# Shaping a nanobody against trafficking protein particle complex subunit 6B

Target sequence: MDQVTMMSGAEGGTYSPTHRLVSSSAVDLLLIETVPLAQSVVEELYAEAKEKGEVDEKILLDDLYYRIEGYGYRVGKGLSVIFTRERARFADQLDIMKFVCKELWMILYKKQIDNLKTNHRGTYVLIDNGFKYCQRMSTSSSQNSVKQATPFLYFPSGIIRGVLAGLGVHATVTFDTVQLPAVSFSIHTR

Starting nanobody: EVQLLESGGGEVQPGGSLRLSCAASGFTFSNYLMSWYRQAPGKQREWVSTILSSGDTLYAESVKGRFTISRDNAKNTLYLQMSSLRAEDTAVYYCATLQVELVAFGFFPLYYWGQGTLVTVKP

A model of the two together, with the target as the first chain:
């Protein structure tokens, strides 16, 4: 995996500066409207478990995490519509990934991705060395910190996948939290 | 702030009965499912029973027919009526709810737990 140099300032050829992007309040309003739907999923999952006569907490939480990733996907697709309205076309897939690392991450987390790596064949790794919601978790044992951090990563993974899909990039997104507060998102396109 | 407080635990003979209560505050009780879990010494916490906001109930196979979960939405109180108690039911019983919350750009499943109430069934 080759490291991509991410320059300060506006780079990547075909996109505009970020000062015209969606405000954080528009993102907040989108999230607030989906809160009741997210809670109803919990009750649906318990009702489905009733037919088994057993609640397996790991299976239930895995299903819930999958659906939370799906909400992130829907948010990401919505954001991509806004991103494309007043912007120049992206030059290529790497240009899109640089936008995710710089502008999307700044909107969501008020920082940029620290490292972008690629095999130049459709695989990208985004590394955030101090992920905002995991920073206070790095002082506990690494096993407990990883378990506590996992729920915070499904939603951003979904947002990345949704933004990419809305920009015409079909990908799978996974994450790794072995060394908190550092997190990585692995993007496999096609 | 979600707060859950269990009560009603104690010591009982095999075949006896106990009623556990859980006082809830800090959220709209009637809109959320409520659960009982238990943890025996040295063992992992296990699910016992759940009552949905609809009133629909679910039970672990090990307690089905012996335990009855119920709720009183007017009093914000969850109950577990335990009967035909066995030594294997000895545990700390926890009131719990699993909620999906919006926390800064994310939906997170969060468990809220009470401090627990001890149930001891004498051998």
């Amino acid at each position: 995996m080759d490291q991509v140099t991410m320059m300060s300032g506006a780079e990547g050829g075909t996109y505009s500066p970020t000062h015209r992007l969606v405000s954080s309040s528009a993102v907040d309003l989108l999230l607030i409207e989906t809160v009741p739907l997210a809670q109803s999923v919990v009750e649906e999952l318990y009702a489905e478990a009733k037919e088994k006569g057993e609640v397996d907490e790991k299976i239930l939480l895995d299903d819930l995490y999958y659906r939370i990733e799906g909400y992130g996907y829907r948010v990401g697709k919505g954001l991509s519509v806004i991103f494309t309205r007043e912007r120049a076309r992206f030059a290529d897939q790497l240009d899109i990934m640089k936008f995710v690392c710089k502008e999307l991450w700044m909107i969501l987390y008020k920082k940029q991705i620290d490292n972008l790596k690629t095999n130049h064949r459709g695989t990208y790794v985004l590394i955030d060395n101090g992920f905002k919601y995991c920073q206070r978790m790095s002082t506990s044992s690494s096993q407990n910190s990883v378990k506590q951090a996992t729920p915070f990563l499904y939603f951003p993974s979904g947002i990345i996948r949704g933004v990419l899909a809305g920009l015409g990039v079909h990908a799978t997104v996974t994450f790794d939290t072995v060394q908190l507060p550092a997190v990585s998102f692995s993007i496999h396109t096609r | 702030e979600v707060q859950l407080l269990e009560s009603g635990g104690g010591e009982v003979q095999p075949g006896g009965s106990l009623r556990l209560s859980c006082a809830a505050s800090g959220f709209t009780f009637s809109n959320y499912l409520m659960s009982w879990y238990r943890q025996a010494p040295g063992k992992q916490r296990e699910w016992v029973s759940t009552i949905l906001s609809s009133g629909d109930t679910l039970y672990a196979e090990s307690v089905k027919g012996r335990f009855t979960i119920s709720r009183d939405n007017a009093k914000n109180t969850l109950y577990l009526q335990m009967s035909s108690l066995r030594a294997e039911d000895t545990a700390v019983y926890y009131c719990a709810t699993l909620q999906v919350e919006l926390v800064a750009f994310g939906f997170f499943p969060l468990y809220y737990w009470g401090q627990g109430t001890l149930v001891t069934v004498k051998p």

The site on this budding-yeast target is mostly helical. The nanobody's CDR1 and CDR2 loops meet target Q39, E43, Y46 and K50, while CDR3 covers a hydrophobic surface including target L31, V35, I68 and F155. Numbering is sequential along each chain and follows no antibody scheme.

All structures and outcomes here are computed, not measured. Each mutant carries substitutions in the nanobody and is compared with the parent sequence, the best design so far.

## The loops along the target's Q39 helix

Q: Is D56W+V100W a predicted gain, loss or neutral change for binding?

A: A large loss. Binder V100 sits against target A38, V42 and L64, whereas binder D56 only grazes target K50. The mutant cannot be placed reliably. Tryptophan may crowd position 100, but neither substitution is tested alone.

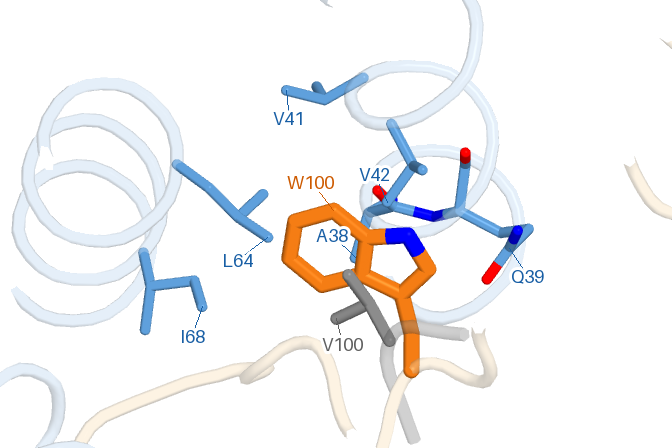
V100W overlaid on the parent's pose near target A38, V42 and L64, with the old side chain gray, the new one orange and target residues blue. These views use one predicted model apiece and draw its polar contacts as dashes; the text follows the consensus of the predictions, so the two can differ.

Q: If I introduce S35R, does predicted binding go down?

A: Yes, sharply. Binder S35 has no stable target contact, and arginine leaves the complex without a dependable model. There may be too little room for a long, charged side chain.

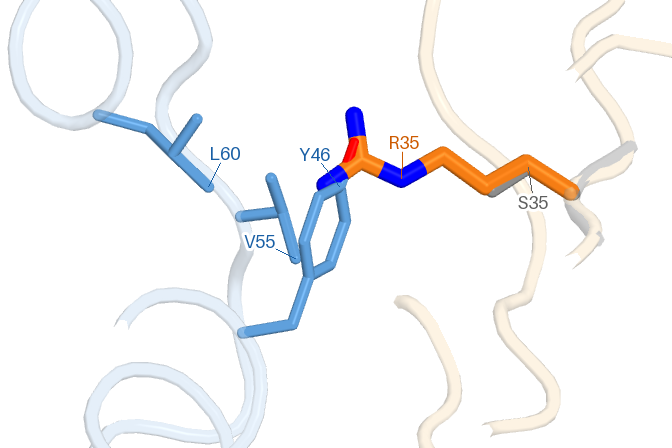
S35R overlaid on the parent's pose near target Y46, V55 and L60.

Q: How does L98F bind compared with the parent sequence?

A: It is predicted to bind far more weakly. Binder L98 rests on target V42, and the mutant finds no convincing placement, suggesting that a rigid ring fits this space poorly.

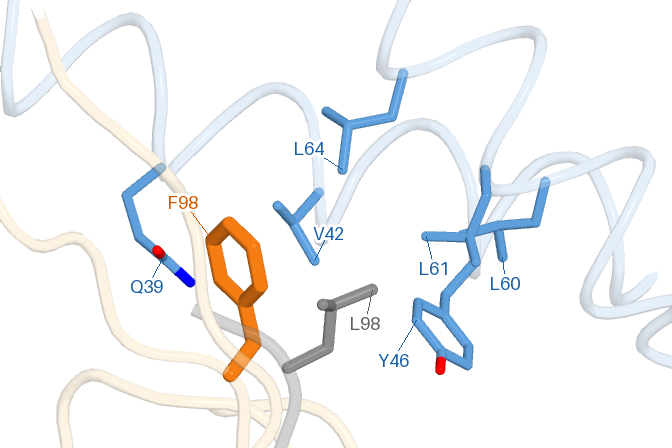
L98F overlaid on the parent's pose near target V42, Y46 and L64.

Q: Is Y32V+D56E a predicted gain, loss or neutral change?

A: Neutral, so the parent sequence stays. Binder Y32's packing against target Q39 dwindles to a light touch, while binder E56 reaches target K50 for a salt bridge. These effects may cancel, or both may be small.

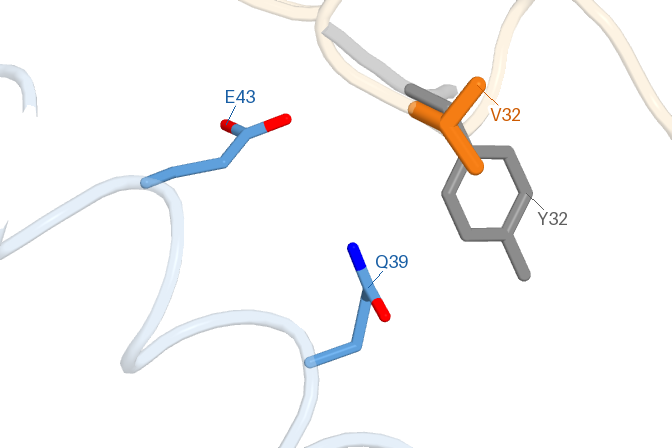
Y32V beside target Q39 and E43.

Q: Does N31K+L58F lower predicted binding?

A: Yes, it drops. Binder N31 brushes target E43, and binder L58 lies against target Y46 and K50. The mutant's placement is uncertain, so contacts cannot show which substitution is responsible.

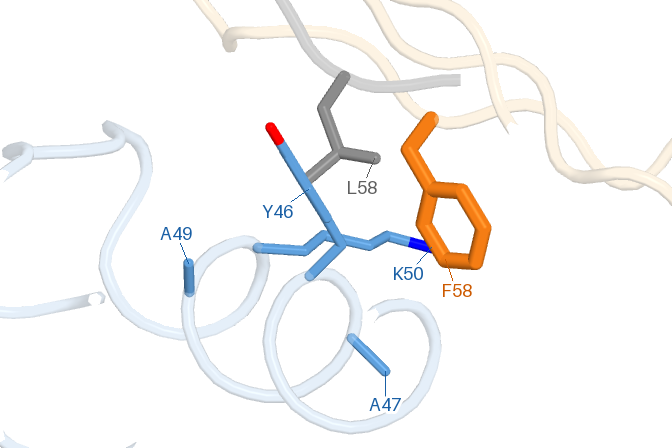
L58F beside target Y46, A47 and K50.

## The CDR3 tip and CDR1

Q: How does F107L compare with the parent sequence?

A: It is predicted to bind more tightly and becomes the parent sequence. Binder F107 contacts target T34, V35, A38, I68 and F155; leucine keeps V35 and F155. The reduced contact does not explain the gain, though a smaller, flexible side chain may fit more comfortably.

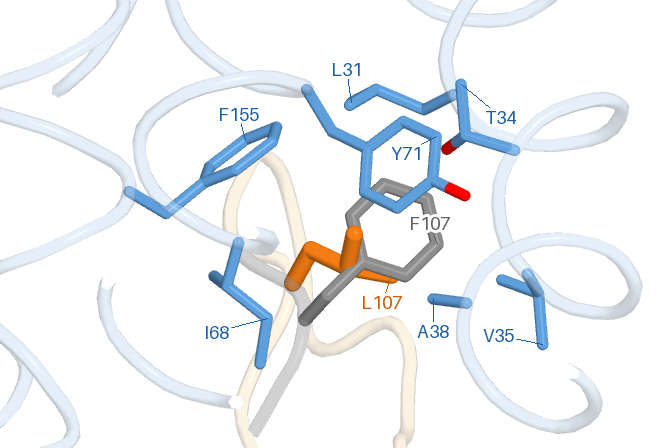
F107L among target V35, A38, I68 and F155.

Q: Is Y32R a predicted gain, loss or neutral change?

A: A large loss. Binder Y32 leans on target Q39, and no reliable arrangement emerges with arginine. Valine is tolerated here alongside D56E, so arginine's length or charge may matter more than the missing ring.

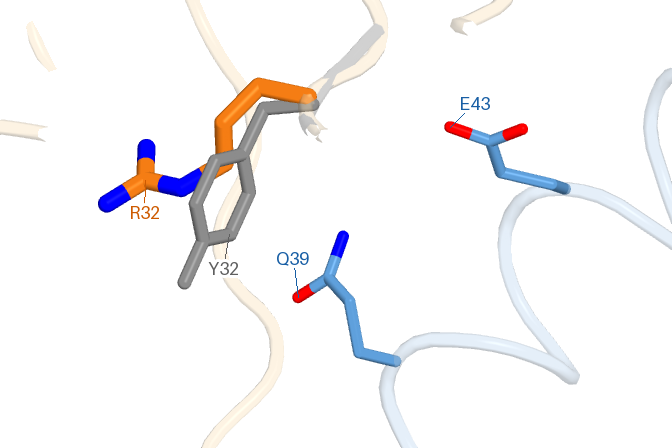
Y32R overlaid on the parent's pose near target Q39 and E43.

Q: If I introduce G106A, does predicted binding go down?

A: No, it goes up, and the substitution is kept. Binder G106 only skims target F155, whereas alanine packs against target Y133. Binder F105 also gains a backbone hydrogen bond with target Y109. The methyl group may fill a gap or steady the loop.

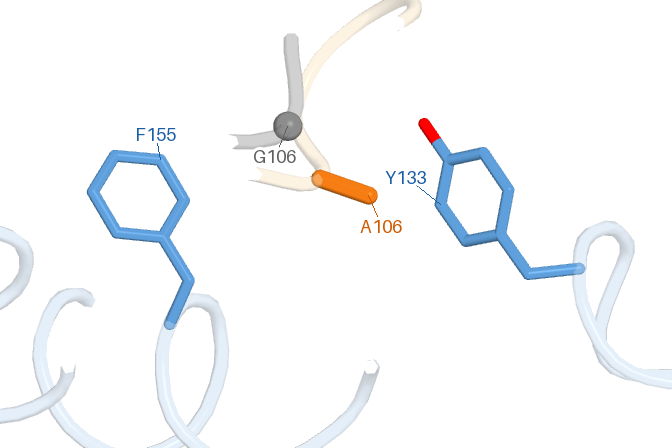
G106A beside target Y133 and F155.

## The aromatic residues of CDR3

Q: How does Y111G bind relative to the parent sequence?

A: Far more weakly, by prediction. Binder Y111's hydrogen bond to target E57 disappears, glycine makes only faint contact with target V146, K147 and Q148, and the nanobody shifts. Replacing a ring with flexible glycine may leave CDR3 poorly supported.

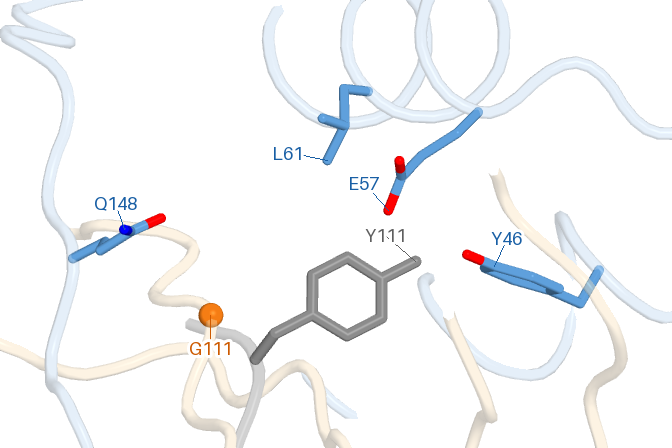
Y111G near target E57, L61 and Q148.

Q: Is F105L a predicted gain, loss or neutral change?

A: A large loss. Binder F105 touches target V27, L31, L108 and Y109. Leucine retains only L31 and L108 and loses the backbone hydrogen bond to target Y109. This pocket appears to need the ring's reach.

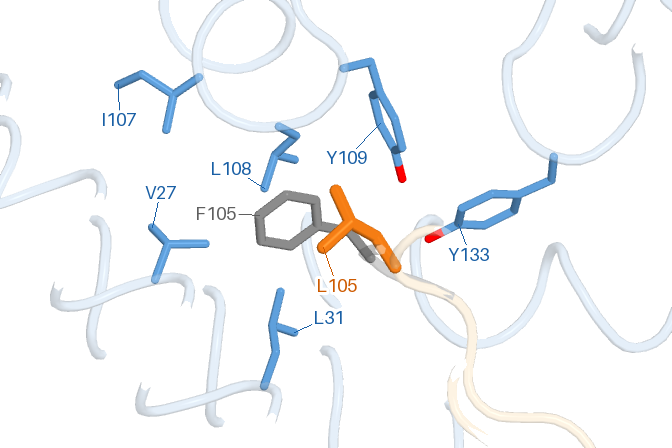
F105L among target V27, L31, L108 and Y109.

Q: Does predicted binding fall with Y111F?

A: No, it holds steady, and the parent sequence stays. The hydrogen bond to target E57 is lost, while the residue's backbone bonds to that of target Q148 and binder R45 forms a salt bridge with target E57. Taken with Y111G, this suggests the ring matters more than its hydroxyl.

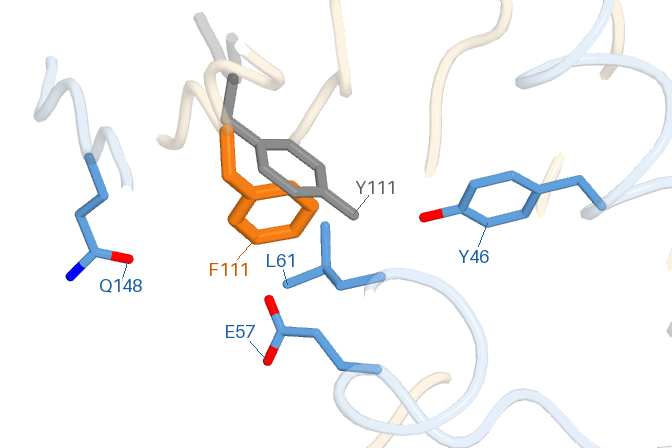
Y111F near target E57, L61 and Q148.

## Around target Y46 and the hydrophobic surface

Q: How does S35T compare with the parent sequence?

A: It is predicted to bind more weakly. Unlike serine, threonine lightly touches target Y46, but binder L52 loses its packing there, and binder V103 and A106 lose contacts with target Y133. As with S35R, added bulk may be the problem.

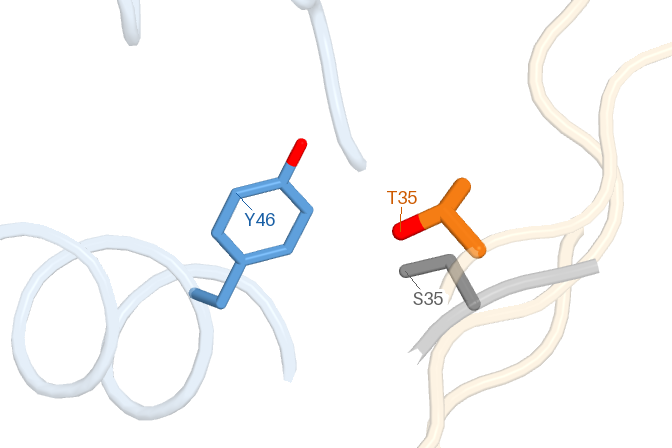
S35T beside target Y46.

Q: Is L58I+L107F a predicted gain, loss or neutral change?

A: A large loss. Binder I58 keeps target Y46 and K50 but loses V55, while the restored binder F107 trades target V35 for A38. Reversing F107L plausibly contributes, though this pair cannot separate the effects.

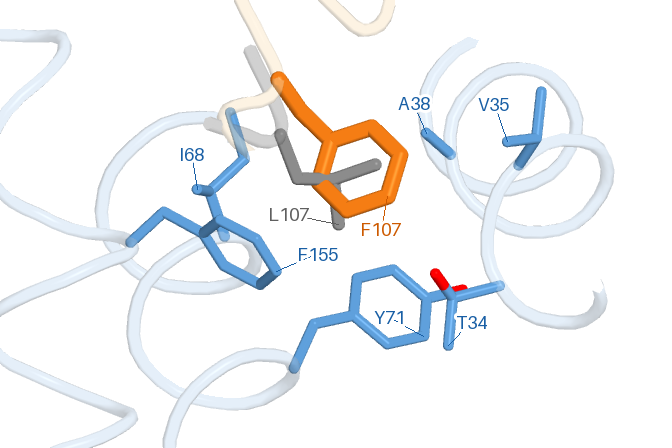
L107F among target V35, A38, I68 and F155.

Q: If I introduce L58I+A106L, does predicted binding go down?

A: No, it rises greatly, and both substitutions are carried forward. Where binder A106 meets only target Y133, leucine also reaches target Y109, F131, M137 and P156. Binder I58 again gives up target V55. Filling the hydrophobic pocket at position 106 is the likelier explanation, although A106L is not tested alone.

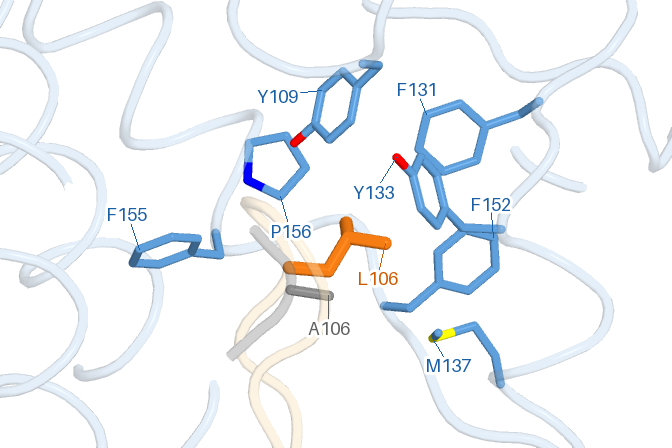
A106L among target Y109, F131, Y133, M137 and P156.

Q: How does L107F alone compare with this parent sequence?

A: It is predicted to bind more weakly. The ring exchanges target T34 for A38, while binder L106 loses target M137 and binder P109 loses target Y65. Despite a new salt bridge between binder E101 and target R136, leucine is again preferred, perhaps because the ring displaces its neighbours.

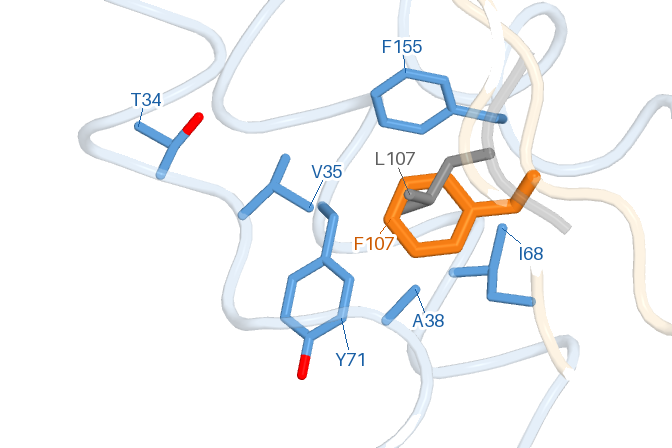
L107F among target T34, A38, Y71 and F155.

## The flanks of CDR3

Q: Is V100N+P109Y a predicted gain, loss or neutral change?

A: A large loss. Binder V100 lies against target A38 and Q39, and binder P109 against target L64 and Y65. The mutant has no trustworthy modelled position. Burying a polar amide or giving up proline's rigidity could each be costly.

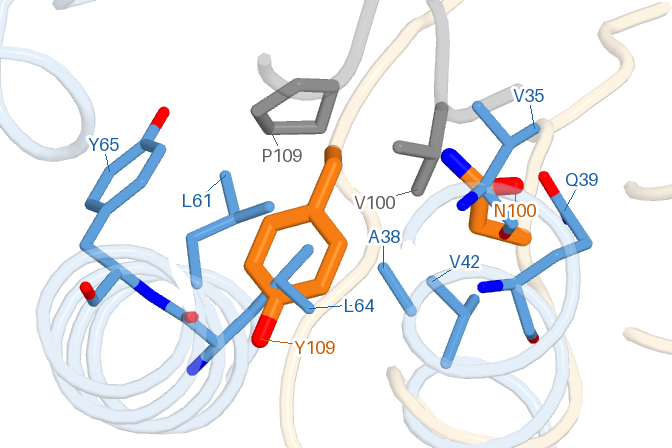
V100N+P109Y overlaid on the parent's pose near target A38, Q39, L64 and Y65.

Q: Does Y112S reduce predicted binding?

A: No, it stays about the same, and the parent sequence is retained. Binder Y112 has no consistent target contact and serine merely grazes target S140, so this side chain seems to contribute little.

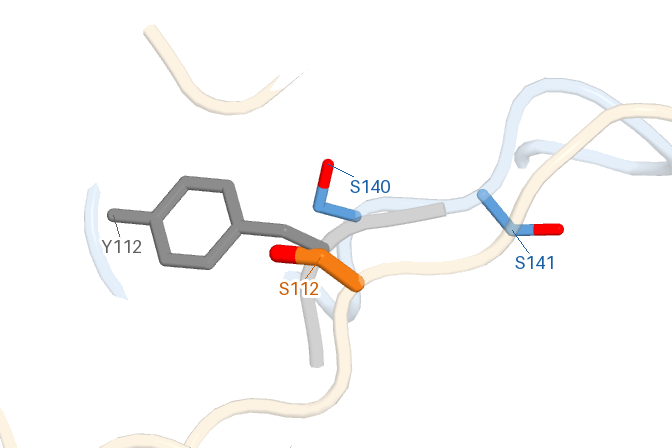
Y112S near target S140 and S141.

## What this target wants from a binder

The best design carries L58I+G106L+F107L relative to the starting nanobody and is predicted to bind far more tightly, with a confidently modelled interface.

Final sequence: EVQLLESGGGEVQPGGSLRLSCAASGFTFSNYLMSWYRQAPGKQREWVSTILSSGDTIYAESVKGRFTISRDNAKNTLYLQMSSLRAEDTAVYYCATLQVELVAFLLFPLYYWGQGTLVTVKP

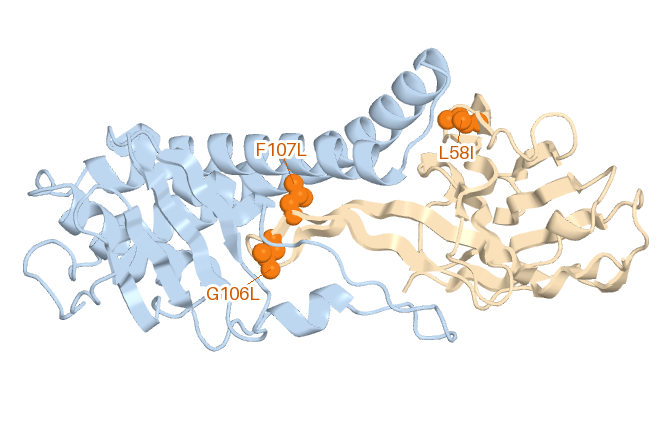
The whole final complex, with the target pale blue, the binder pale orange and the side chains changed by L58I+G106L+F107L as orange spheres.

The predictions favor a hydrophobic CDR3 tip with each side chain sized to its pocket. That means phenylalanine at binder position 105 against target V27, L31 and L108, leucine at 106 against target F131, Y133 and M137, and leucine at 107 against target V35, I68 and F155.

Around that tip, they favor keeping binder L98, a small serine at 35 and an aromatic ring at 111. Binder V100 and P109 also appear worth keeping, though the evidence comes from paired substitutions. In the modelled complex, binder S53 hydrogen-bonds to target E43, and binder L33, T50, L52 and I58 gather around target Y46.

The predictions argue against extra bulk at binder position 35, arginine at 32, phenylalanine at 98 or 107, leucine at 105 and glycine at 111. Mutants with new salt bridges show no net predicted gain here; the improvements accompany changes in hydrophobic fit.